# Refining a minibinder against the BBS5 PH domain

The binder covers a patch of beta strands, flanking loops and a short helical stretch on a PH domain-containing protein, the BBSome complex member BBS5. Hydrophobic side chains make up much of this surface, alongside charged and polar groups. All structures and binding outcomes here come from computation rather than experiment.

Target sequence: MFTMAADSLWEDRDVRFDIPSQQMHLRNGEKLIDRLDTIEDTKGNNGERGRLLITNLRLLWHSQSTPRVNLSIGYHCVLNISTKTAQSKLRGITEALYVLTKCNNTRFEFIFTNLYLLTILAHALQ

Starting minibinder, 80 residues: NAELRRRFGTLKEYAEDVKRDLDEANIPDDSEPRQALAEAQDYLKQAKKALDDGDDEKVLKVFAPFILVAMHLAMLLANR

Predicted complex (target, then binder):
């Protein structure tokens, strides 16, 4: 069994699909910001339910039933992150997180739905 | 609510890590990353008070804008 050398500790310049489970673990220097359960990948995986992990380096999503189905989205590739109710830039309840990326001249769009926390409070008023 | 307290701990730790990184890099106080960090820290104060009050709905209302600011911070730091 080989111990992998650490990848780049502070940089992720790629959009990856179905990566090995070892690469879904937090890397050296990677910190978890939050984990959101029951998040659907609507664009790429037909709304399959999973977990969205937000780290300081990337967004990770994996299917809850089939973890080998996953996404790794490095922040260096992200062109824009927005929400469906971003038309009310400060005040809307959001249903989905839209992530537009560009990696090696290829554009990928990701849509994560059922974002309870974001749909309640991204722009909620008191 | 144990889960909300756990998430608060993780969010707080992230903000502390960002502050340390900005201090080590001598980032100016009026810079965009510092302003975003100040917003995040204010959300943490609101979340802490709501947790202490047992107001889970208010905690969730504060977590969402915190997470958006935290992703903004992460993107700023990743591109430095």
């Amino acid at each position: 069994m080989f111990t992998m050398a650490a990848d780049s500790l502070w940089e992720d310049r790629d959009v990856r699909f179905d990566i090995p489970s070892q690469q879904m673990h937090l890397r050296n220097g990677e910190k978890l910001i939050d984990r959101l359960d029951t998040i659907e990948d609507t664009k790429g995986n037909n709304g399959e339910r999973g977990r969205l992990l937000i780290t300081n380096l990337r967004l990770l999503w994996h299917s809850q039933s089939t973890p080998r189905v996953n996404l790794s989205i490095g922040y260096h590739c992200v062109l824009n992150i927005s929400t469906k109710t971003a038309q009310s830039k400060l005040r809307g309840i959001t249903e989905a997180l839209y992530v537009l990326t560009k990696c090696n001249n290829t554009r990928f769009e990701f849509i994560f739905t059922n974002l309870y926390l974001l749909t309640i409070l991204a722009h909620a008023l008191q | 609510n144990a889960e909300l307290r756990r998430r608060f701990g993780t969010l707080k730790e992230y903000a502390e890590d960002v502050k340390r990184d900005l201090d080590e890099a001598n980032i100016p106080d009026d810079s965009e990353p510092r302003q975003a960090l100040a917003e995040a820290q204010d959300y943490l104060k609101q979340a802490k008070k709501a947790l202490d009050d047992g107001d889970d709905e208010k905690v969730l209302k504060v977590f969402a804008p915190f997470i958006l600011v935290a992703m903004h911070l992460a993107m700023l730091l990743a591109n430095r």

The binder's first and third helices form the starting interface. On helix 1, Thr10, Leu11 and Tyr14 gather around target Ile33, while Arg7 and Asp17 form salt bridges with target Asp34 and Lys31, respectively. On helix 3, Met71 rests against target Ile54 and Leu97, Ala74 against target Asn56 and Tyr75, and Met75 against target Tyr75, Val78 and Ile81. Ala78 and Asn79 hydrogen-bond with target His76.

Each trial changes the best design so far and is compared with it. Residues belong to the binder unless marked as the target's.

## Trial 1

When introduced into this binder, p.Gln46Val + p.Lys61Arg is predicted to have little effect on binding. Position 46, on helix 2, makes no lasting target contact with either side chain, and Arg61, on helix 3, only grazes target Leu121. The starting design stays.

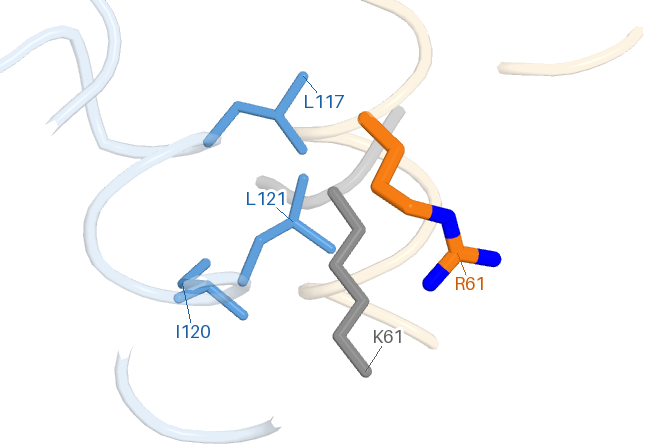
Close-up of p.Lys61Arg, with the old side chain gray, the new one orange and target Leu117, Ile120 and Leu121 blue. In every panel, a dashed line is a polar contact in that particular model; some don't hold up in repeat predictions, and the text doesn't count them.

## Trial 2

As far as predicted binding goes, p.Lys61Glu + p.Ala74Asn is highly beneficial. Ala74 simply touches target Asn56 and Tyr75, whereas Asn74 hydrogen-bonds to the backbone of target Thr55 and to target Tyr75, still packing against the latter. The binder shifts, and Arg6 no longer sits near the like charge of target Arg35.

Position 61 has no steady contact before or after, so the new amide is the likelier cause, although it is not tested alone. Both changes are carried forward.

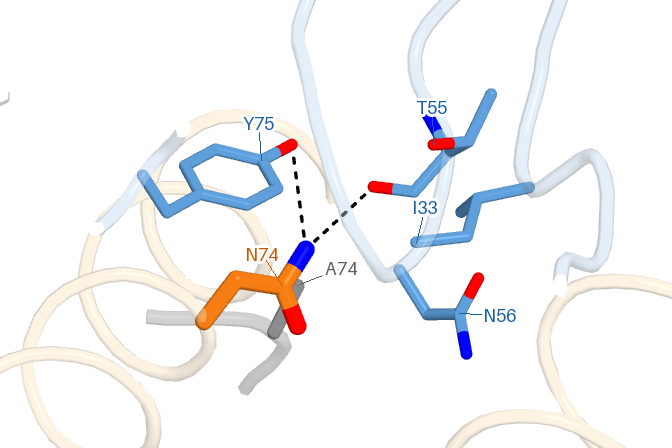
The change p.Ala74Asn with target Ile33, Thr55, Asn56 and Tyr75.

## Trial 3

Computed for p.Asn74Ser + p.Met75Leu: much weaker binding. Serine is polar but apparently too short to make the hydrogen bonds of Asn74. Branched Leu75 leans on target Tyr75 and gives up methionine's contacts with target Val78 and Ile81. Either loss could matter, and the pair is dropped.

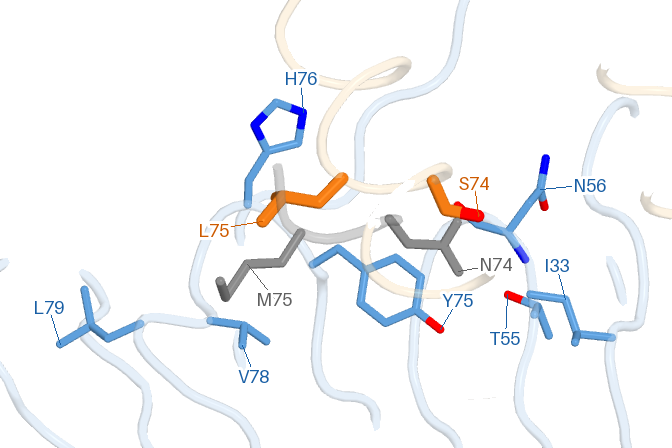
The changes p.Asn74Ser + p.Met75Leu with target Thr55, Asn56, Tyr75 and Val78.

## Trial 4

With p.Met75Thr + p.Leu77His, the modelled binder holds the target far less firmly. The shorter Thr75 loses touch with target Val78 and Ile81, while position 77 gains a contact with target Trp10 in a shifted pose. This suggests that the hydrophobic patch needs methionine's reach, though histidine may share the blame. Neither change is kept.

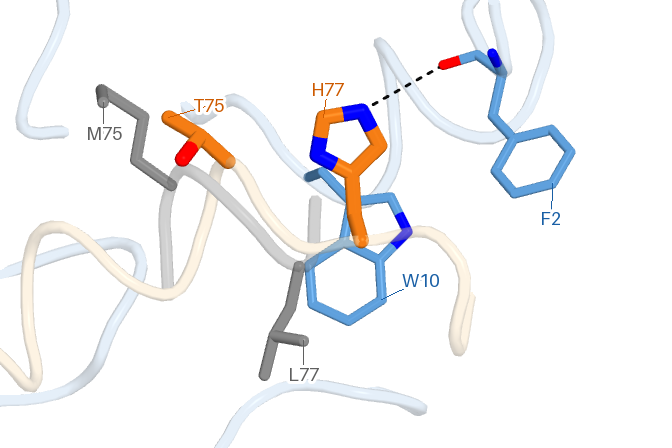
The changes p.Met75Thr + p.Leu77His with target Phe2 and Trp10, the old binder overlaid on the new pose.

## Trial 5

There is reason to expect that p.Asp17Phe + p.Leu68Phe makes binding weaker. On helix 3, Phe68 trades leucine's contact with target Thr83 for target Ile81, Ser82, Leu97, Leu121 and Leu125. Phe17 lies against target Lys31 but cannot form aspartate's salt bridge. The lost charge pair may outweigh the added packing, or the rings may force a poorer pose. Both are discarded.

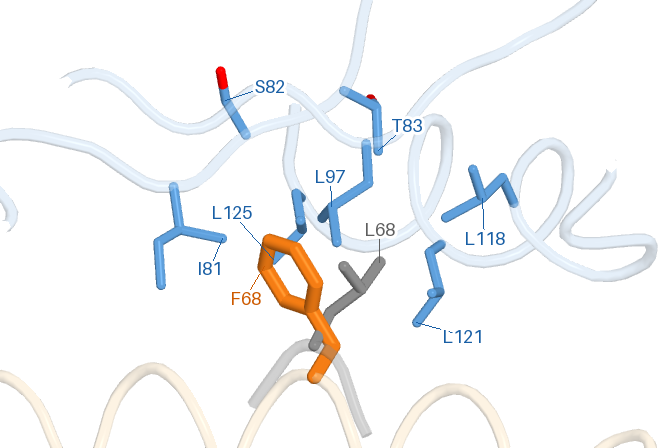
The change p.Leu68Phe with target Ile81, Ser82, Thr83, Leu97, Leu121 and Leu125.

## Trial 6

Taken as a pair, p.Glu24Gln + p.Leu77Phe appears binding-neutral in the prediction. The pose moves, but neither position 24 on helix 1 nor position 77 on helix 3 engages the target before or after. The best design so far stands.

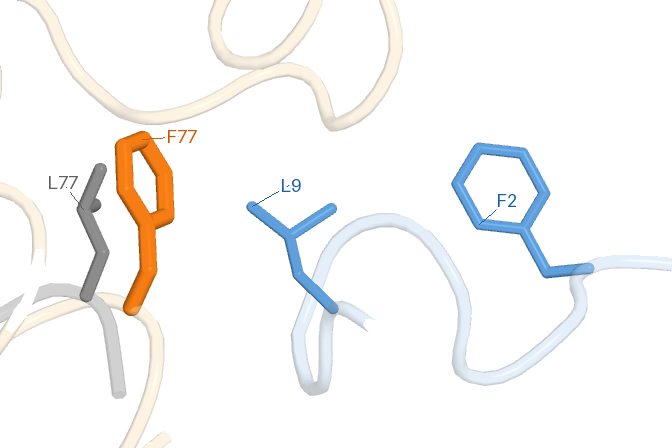
The change p.Leu77Phe with target Phe2 and Leu9.

## Trial 7

When introduced into this binder, p.Ile27Asn + p.Leu77Ile leaves predicted binding about the same. Position 27 lies in a loop and, like position 77, has no steady target partner in either version, which probably explains the tolerance. Neither change is adopted.

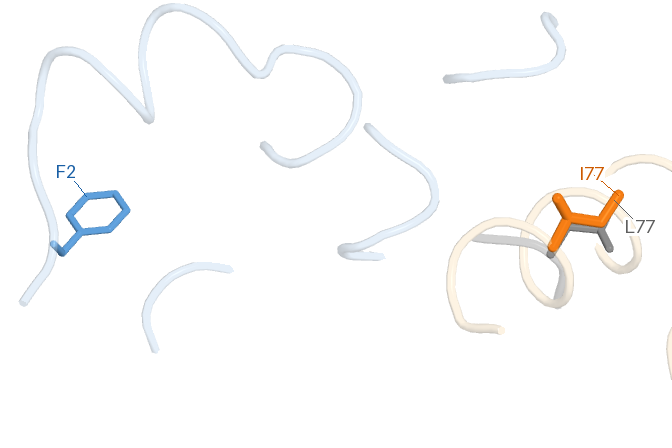
The change p.Leu77Ile with target Phe2.

## Trial 8

As far as modelled binding goes, p.Tyr14Val + p.Asn79Val is highly detrimental. Beforehand, Tyr14 covers target Ile33 and Asn79 brushes target Tyr75, His76 and Val78. The variant cannot be placed reliably on the target, so its contacts are unknown. Valine is smaller than tyrosine and its beta branch suits helices poorly, both plausible reasons. The pair is rejected.

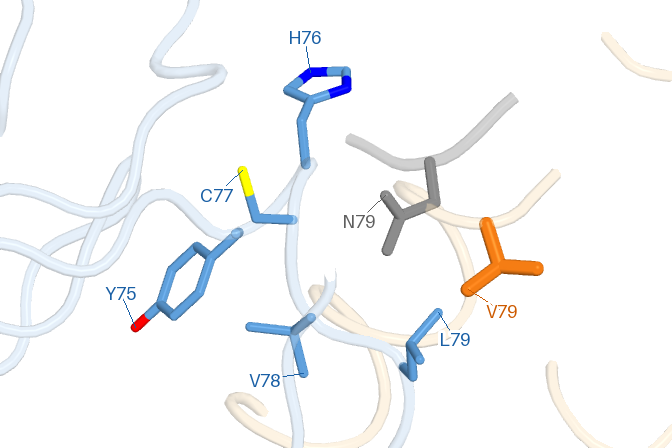
The change p.Asn79Val with target Tyr75, His76 and Val78.

## Trial 9

Computed for p.Ala64Leu + p.Ala78Lys: essentially unaltered binding. On helix 3, Leu64 reaches target Leu115 and Leu117 where alanine has no steady contact, yet brings no evident gain. Lys78 preserves alanine's packing against target Tyr75 and His76 and its backbone hydrogen bond to the latter. The changes are left behind.

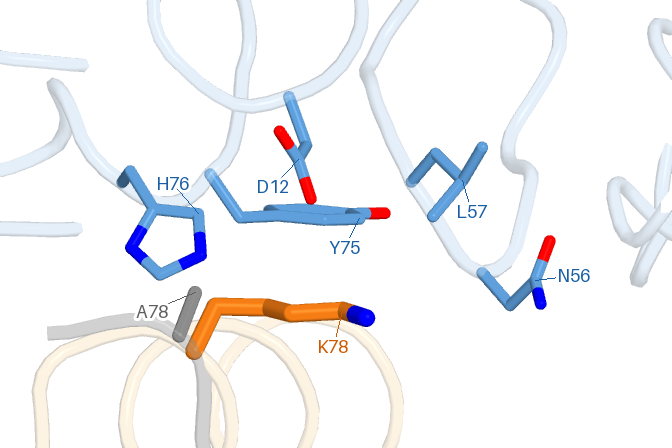
The change p.Ala78Lys with target Asp12, Asn56, Tyr75 and His76.

## Trial 10

With p.Tyr14Leu + p.Ala25Val, the binder is predicted to hold the target much less firmly. Again no trustworthy pose emerges. Ala25, on helix 1, has no target contact to lose, so suspicion falls on removing the Tyr14 ring from target Ile33, although Val25 could disturb the binder's fold. Neither change is kept.

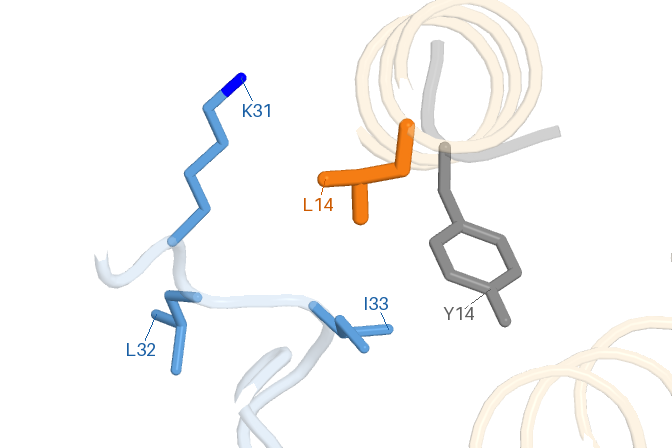
The change p.Tyr14Leu with target Lys31, Leu32 and Ile33.

## Trial 11

There is reason to expect that p.Pro65Met + p.Arg80Phe makes binding neither stronger nor weaker. Position 65 in helix 3 and position 80 at the chain's end lack lasting target contacts, and the new hydrophobic side chains find none either. The best design so far is unchanged.

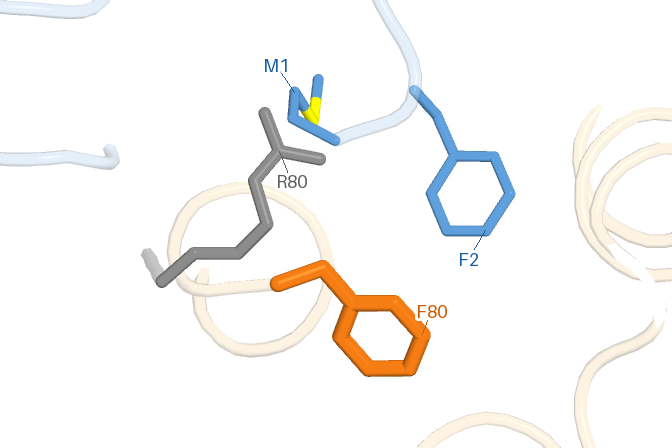
The change p.Arg80Phe with target Met1 and Phe2, the old binder overlaid on the new pose.

## Trial 12

Taken as a pair, p.Glu3Asp + p.Met71Phe appears to disfavor binding in the model. Shortening residue 3 on helix 1 removes a glancing contact with target Leu121. Phe71 meets the same target residues as methionine: Ile54, Leu59, Ile81 and Leu97. The contacts therefore explain little, though a rigid ring may fit less well than a flexible chain. The pair is dropped.

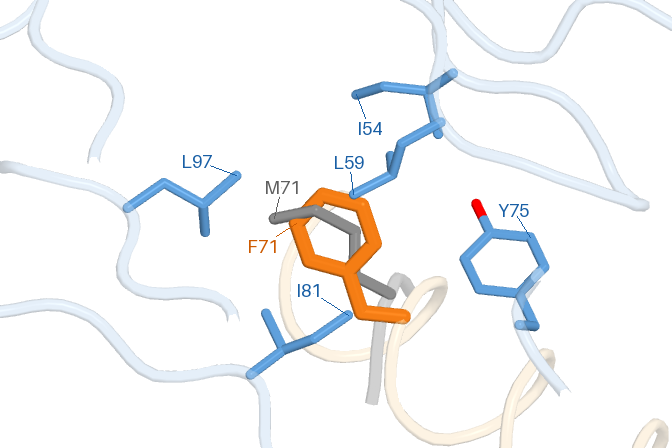
The change p.Met71Phe with target Ile54, Leu59, Ile81 and Leu97.

## Trial 13

When introduced into this binder, p.Leu11Phe + p.His72Gln improves predicted binding. Phe11 keeps leucine's contact with target Ile33 and extends to target Asp34, which Ile67 now leaves. On helix 3, where His72 has no steady partner, Gln72 hydrogen-bonds to the backbone of target Ile81.

Broader packing and an amide matched to a strand's backbone could each help, and the trial cannot separate them. Both changes are carried forward.

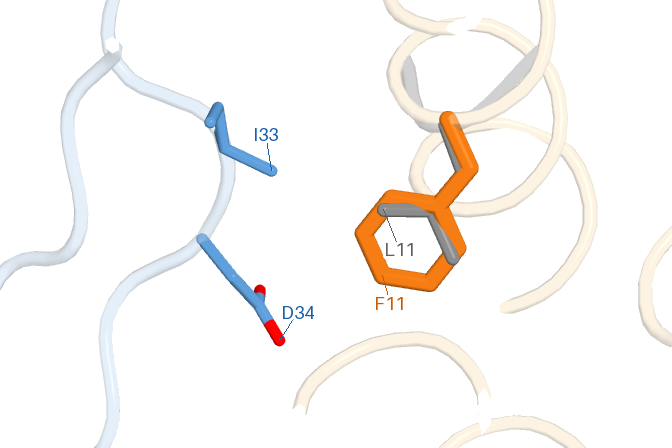
The change p.Leu11Phe with target Ile33 and Asp34.

## Trial 14

As far as computed binding goes, p.Met71Leu + p.Asn74Ala is strongly detrimental. Leu71 retains target Ile54 and Ile81 and picks up target Tyr75, but no longer reaches target Leu59 or Leu97. Alanine cannot supply the hydrogen bonds of Asn74, and the Gln72 bond disappears too. Packing and polar losses may both contribute, and the pair is discarded.

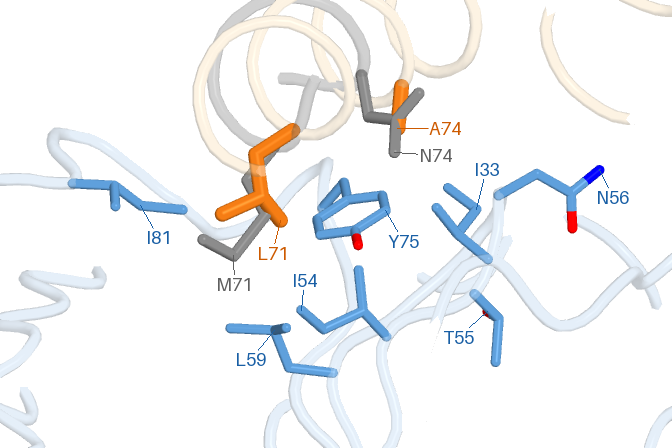
The changes p.Met71Leu + p.Asn74Ala with target Ile54, Thr55, Leu59, Tyr75 and Ile81.

## Trial 15

Computed for p.Arg7Lys + p.Ala78Val: about the same binding. Lys7 preserves the salt bridge with target Asp34 and adds a hydrogen bond to the backbone of target Arg35. Val78 still rests on target Tyr75 and His76 but loses the backbone hydrogen bond. Gains and losses may cancel, and neither change is adopted.

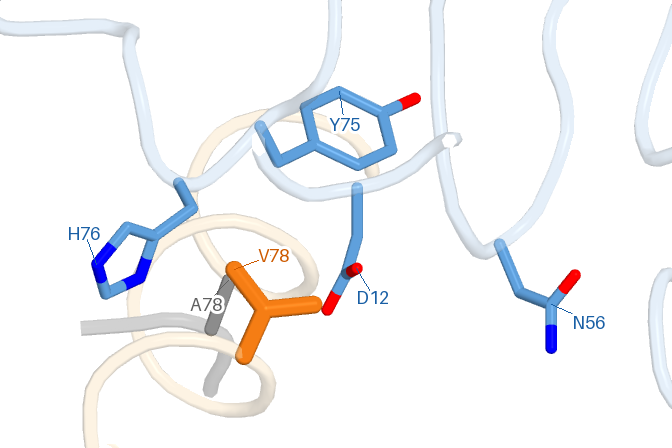
The change p.Ala78Val with target Asp12, Asn56, Tyr75 and His76.

## Trial 16

With p.Gln72Asn + p.Asn74Ala, the modelled binder holds the target far less firmly. Asn72 is one methylene shorter than glutamine and misses the backbone of target Ile81. Ala74 again touches target Asn56 and Tyr75 without hydrogen bonding. The loss of these polar links is the likely cause, and the pair is rejected.

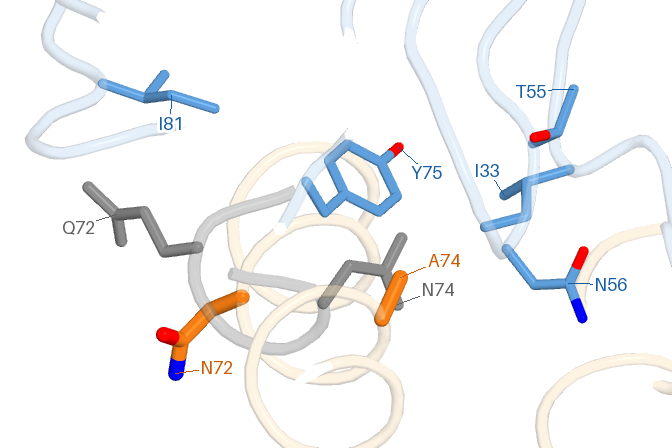
The changes p.Gln72Asn + p.Asn74Ala with target Thr55, Asn56, Tyr75 and Ile81.

## Trial 17

There is reason to expect that p.Phe63Val + p.Asn74Ile makes binding much weaker. Ile74 packs against target Ile33 and Tyr75, but the hydrogen bonds from positions 74 and 72 vanish. Hydrophobic bulk seems a poor substitute for the amide. Position 63, on helix 3, has no steady target contact either way, though valine could affect the fold. Neither change is kept.

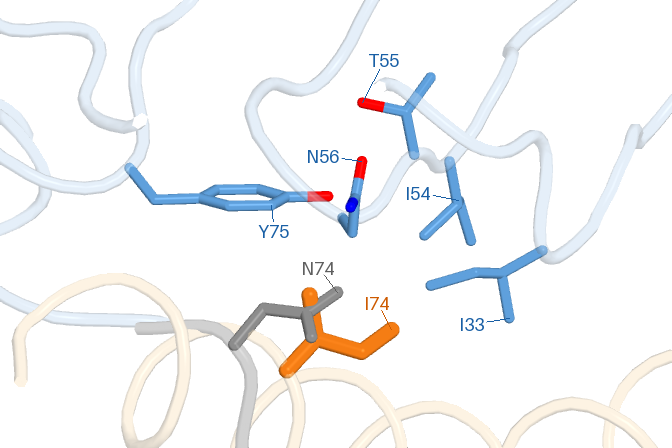
The change p.Asn74Ile with target Ile33, Thr55 and Tyr75.

## Trial 18

Taken as a pair, p.Leu22Ala + p.Ala64Val appears binding-neutral in the prediction. Position 22, on helix 1, stays out of the interface. Ala64 by now touches target Leu118, and valine swaps that for target Leu117, plausibly an even hydrophobic trade. The best design so far stands.

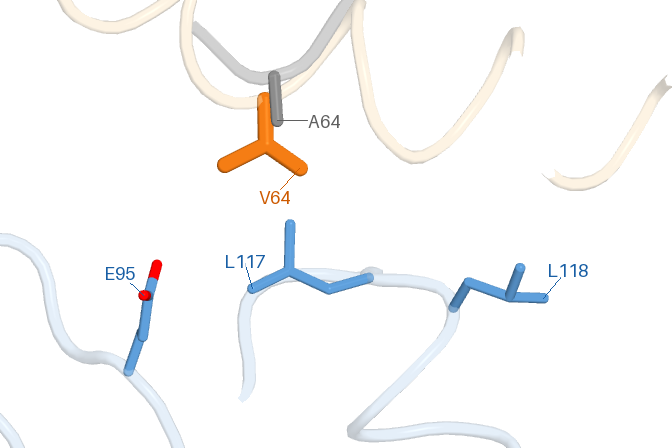
The change p.Ala64Val with target Glu95, Leu117 and Leu118.

## The best design

The overall best comes from trial 13 and carries p.Leu11Phe + p.Lys61Glu + p.His72Gln + p.Ala74Asn. It has a confidently modelled interface and is predicted to bind far better than the starting design.

Final sequence: NAELRRRFGTFKEYAEDVKRDLDEANIPDDSEPRQALAEAQDYLKQAKKALDDGDDEKVLEVFAPFILVAMQLNMLLANR

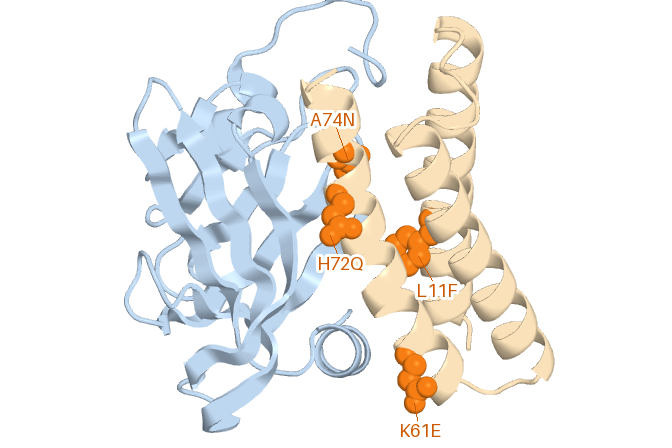
The whole final complex, with the target pale blue, the binder pale orange and side chains that differ from the start as orange spheres.

## What this target wants from a binder

Because changes come in pairs, preferences at single positions are inferences. On helix 3, the predictions favor amides that reach the target's backbone: Asn74 for target Thr55, with a further bond to target Tyr75, and Gln72 for target Ile81. Beside them they favor long, flexible hydrophobic side chains, with Met71 among target Ile54, Leu59, Ile81 and Leu97, and Met75 against target Val78, Asn80 and Ile81.

On helix 1, they favor aromatic rings at positions 11 and 14 over target Ile33, flanked by a positive charge at 7 for target Asp34 and a negative charge at 17 for target Lys31. Elsewhere, positions 64 and 78 tolerate several side chains, and changes confined to residues outside the interface bring no predicted gain.

The predictions argue against replacing Asn74 with a small or hydrophobic residue, exchanging either methionine for a branched or rigid one, removing the ring of Tyr14, and giving up the Asp17 salt bridge for added bulk.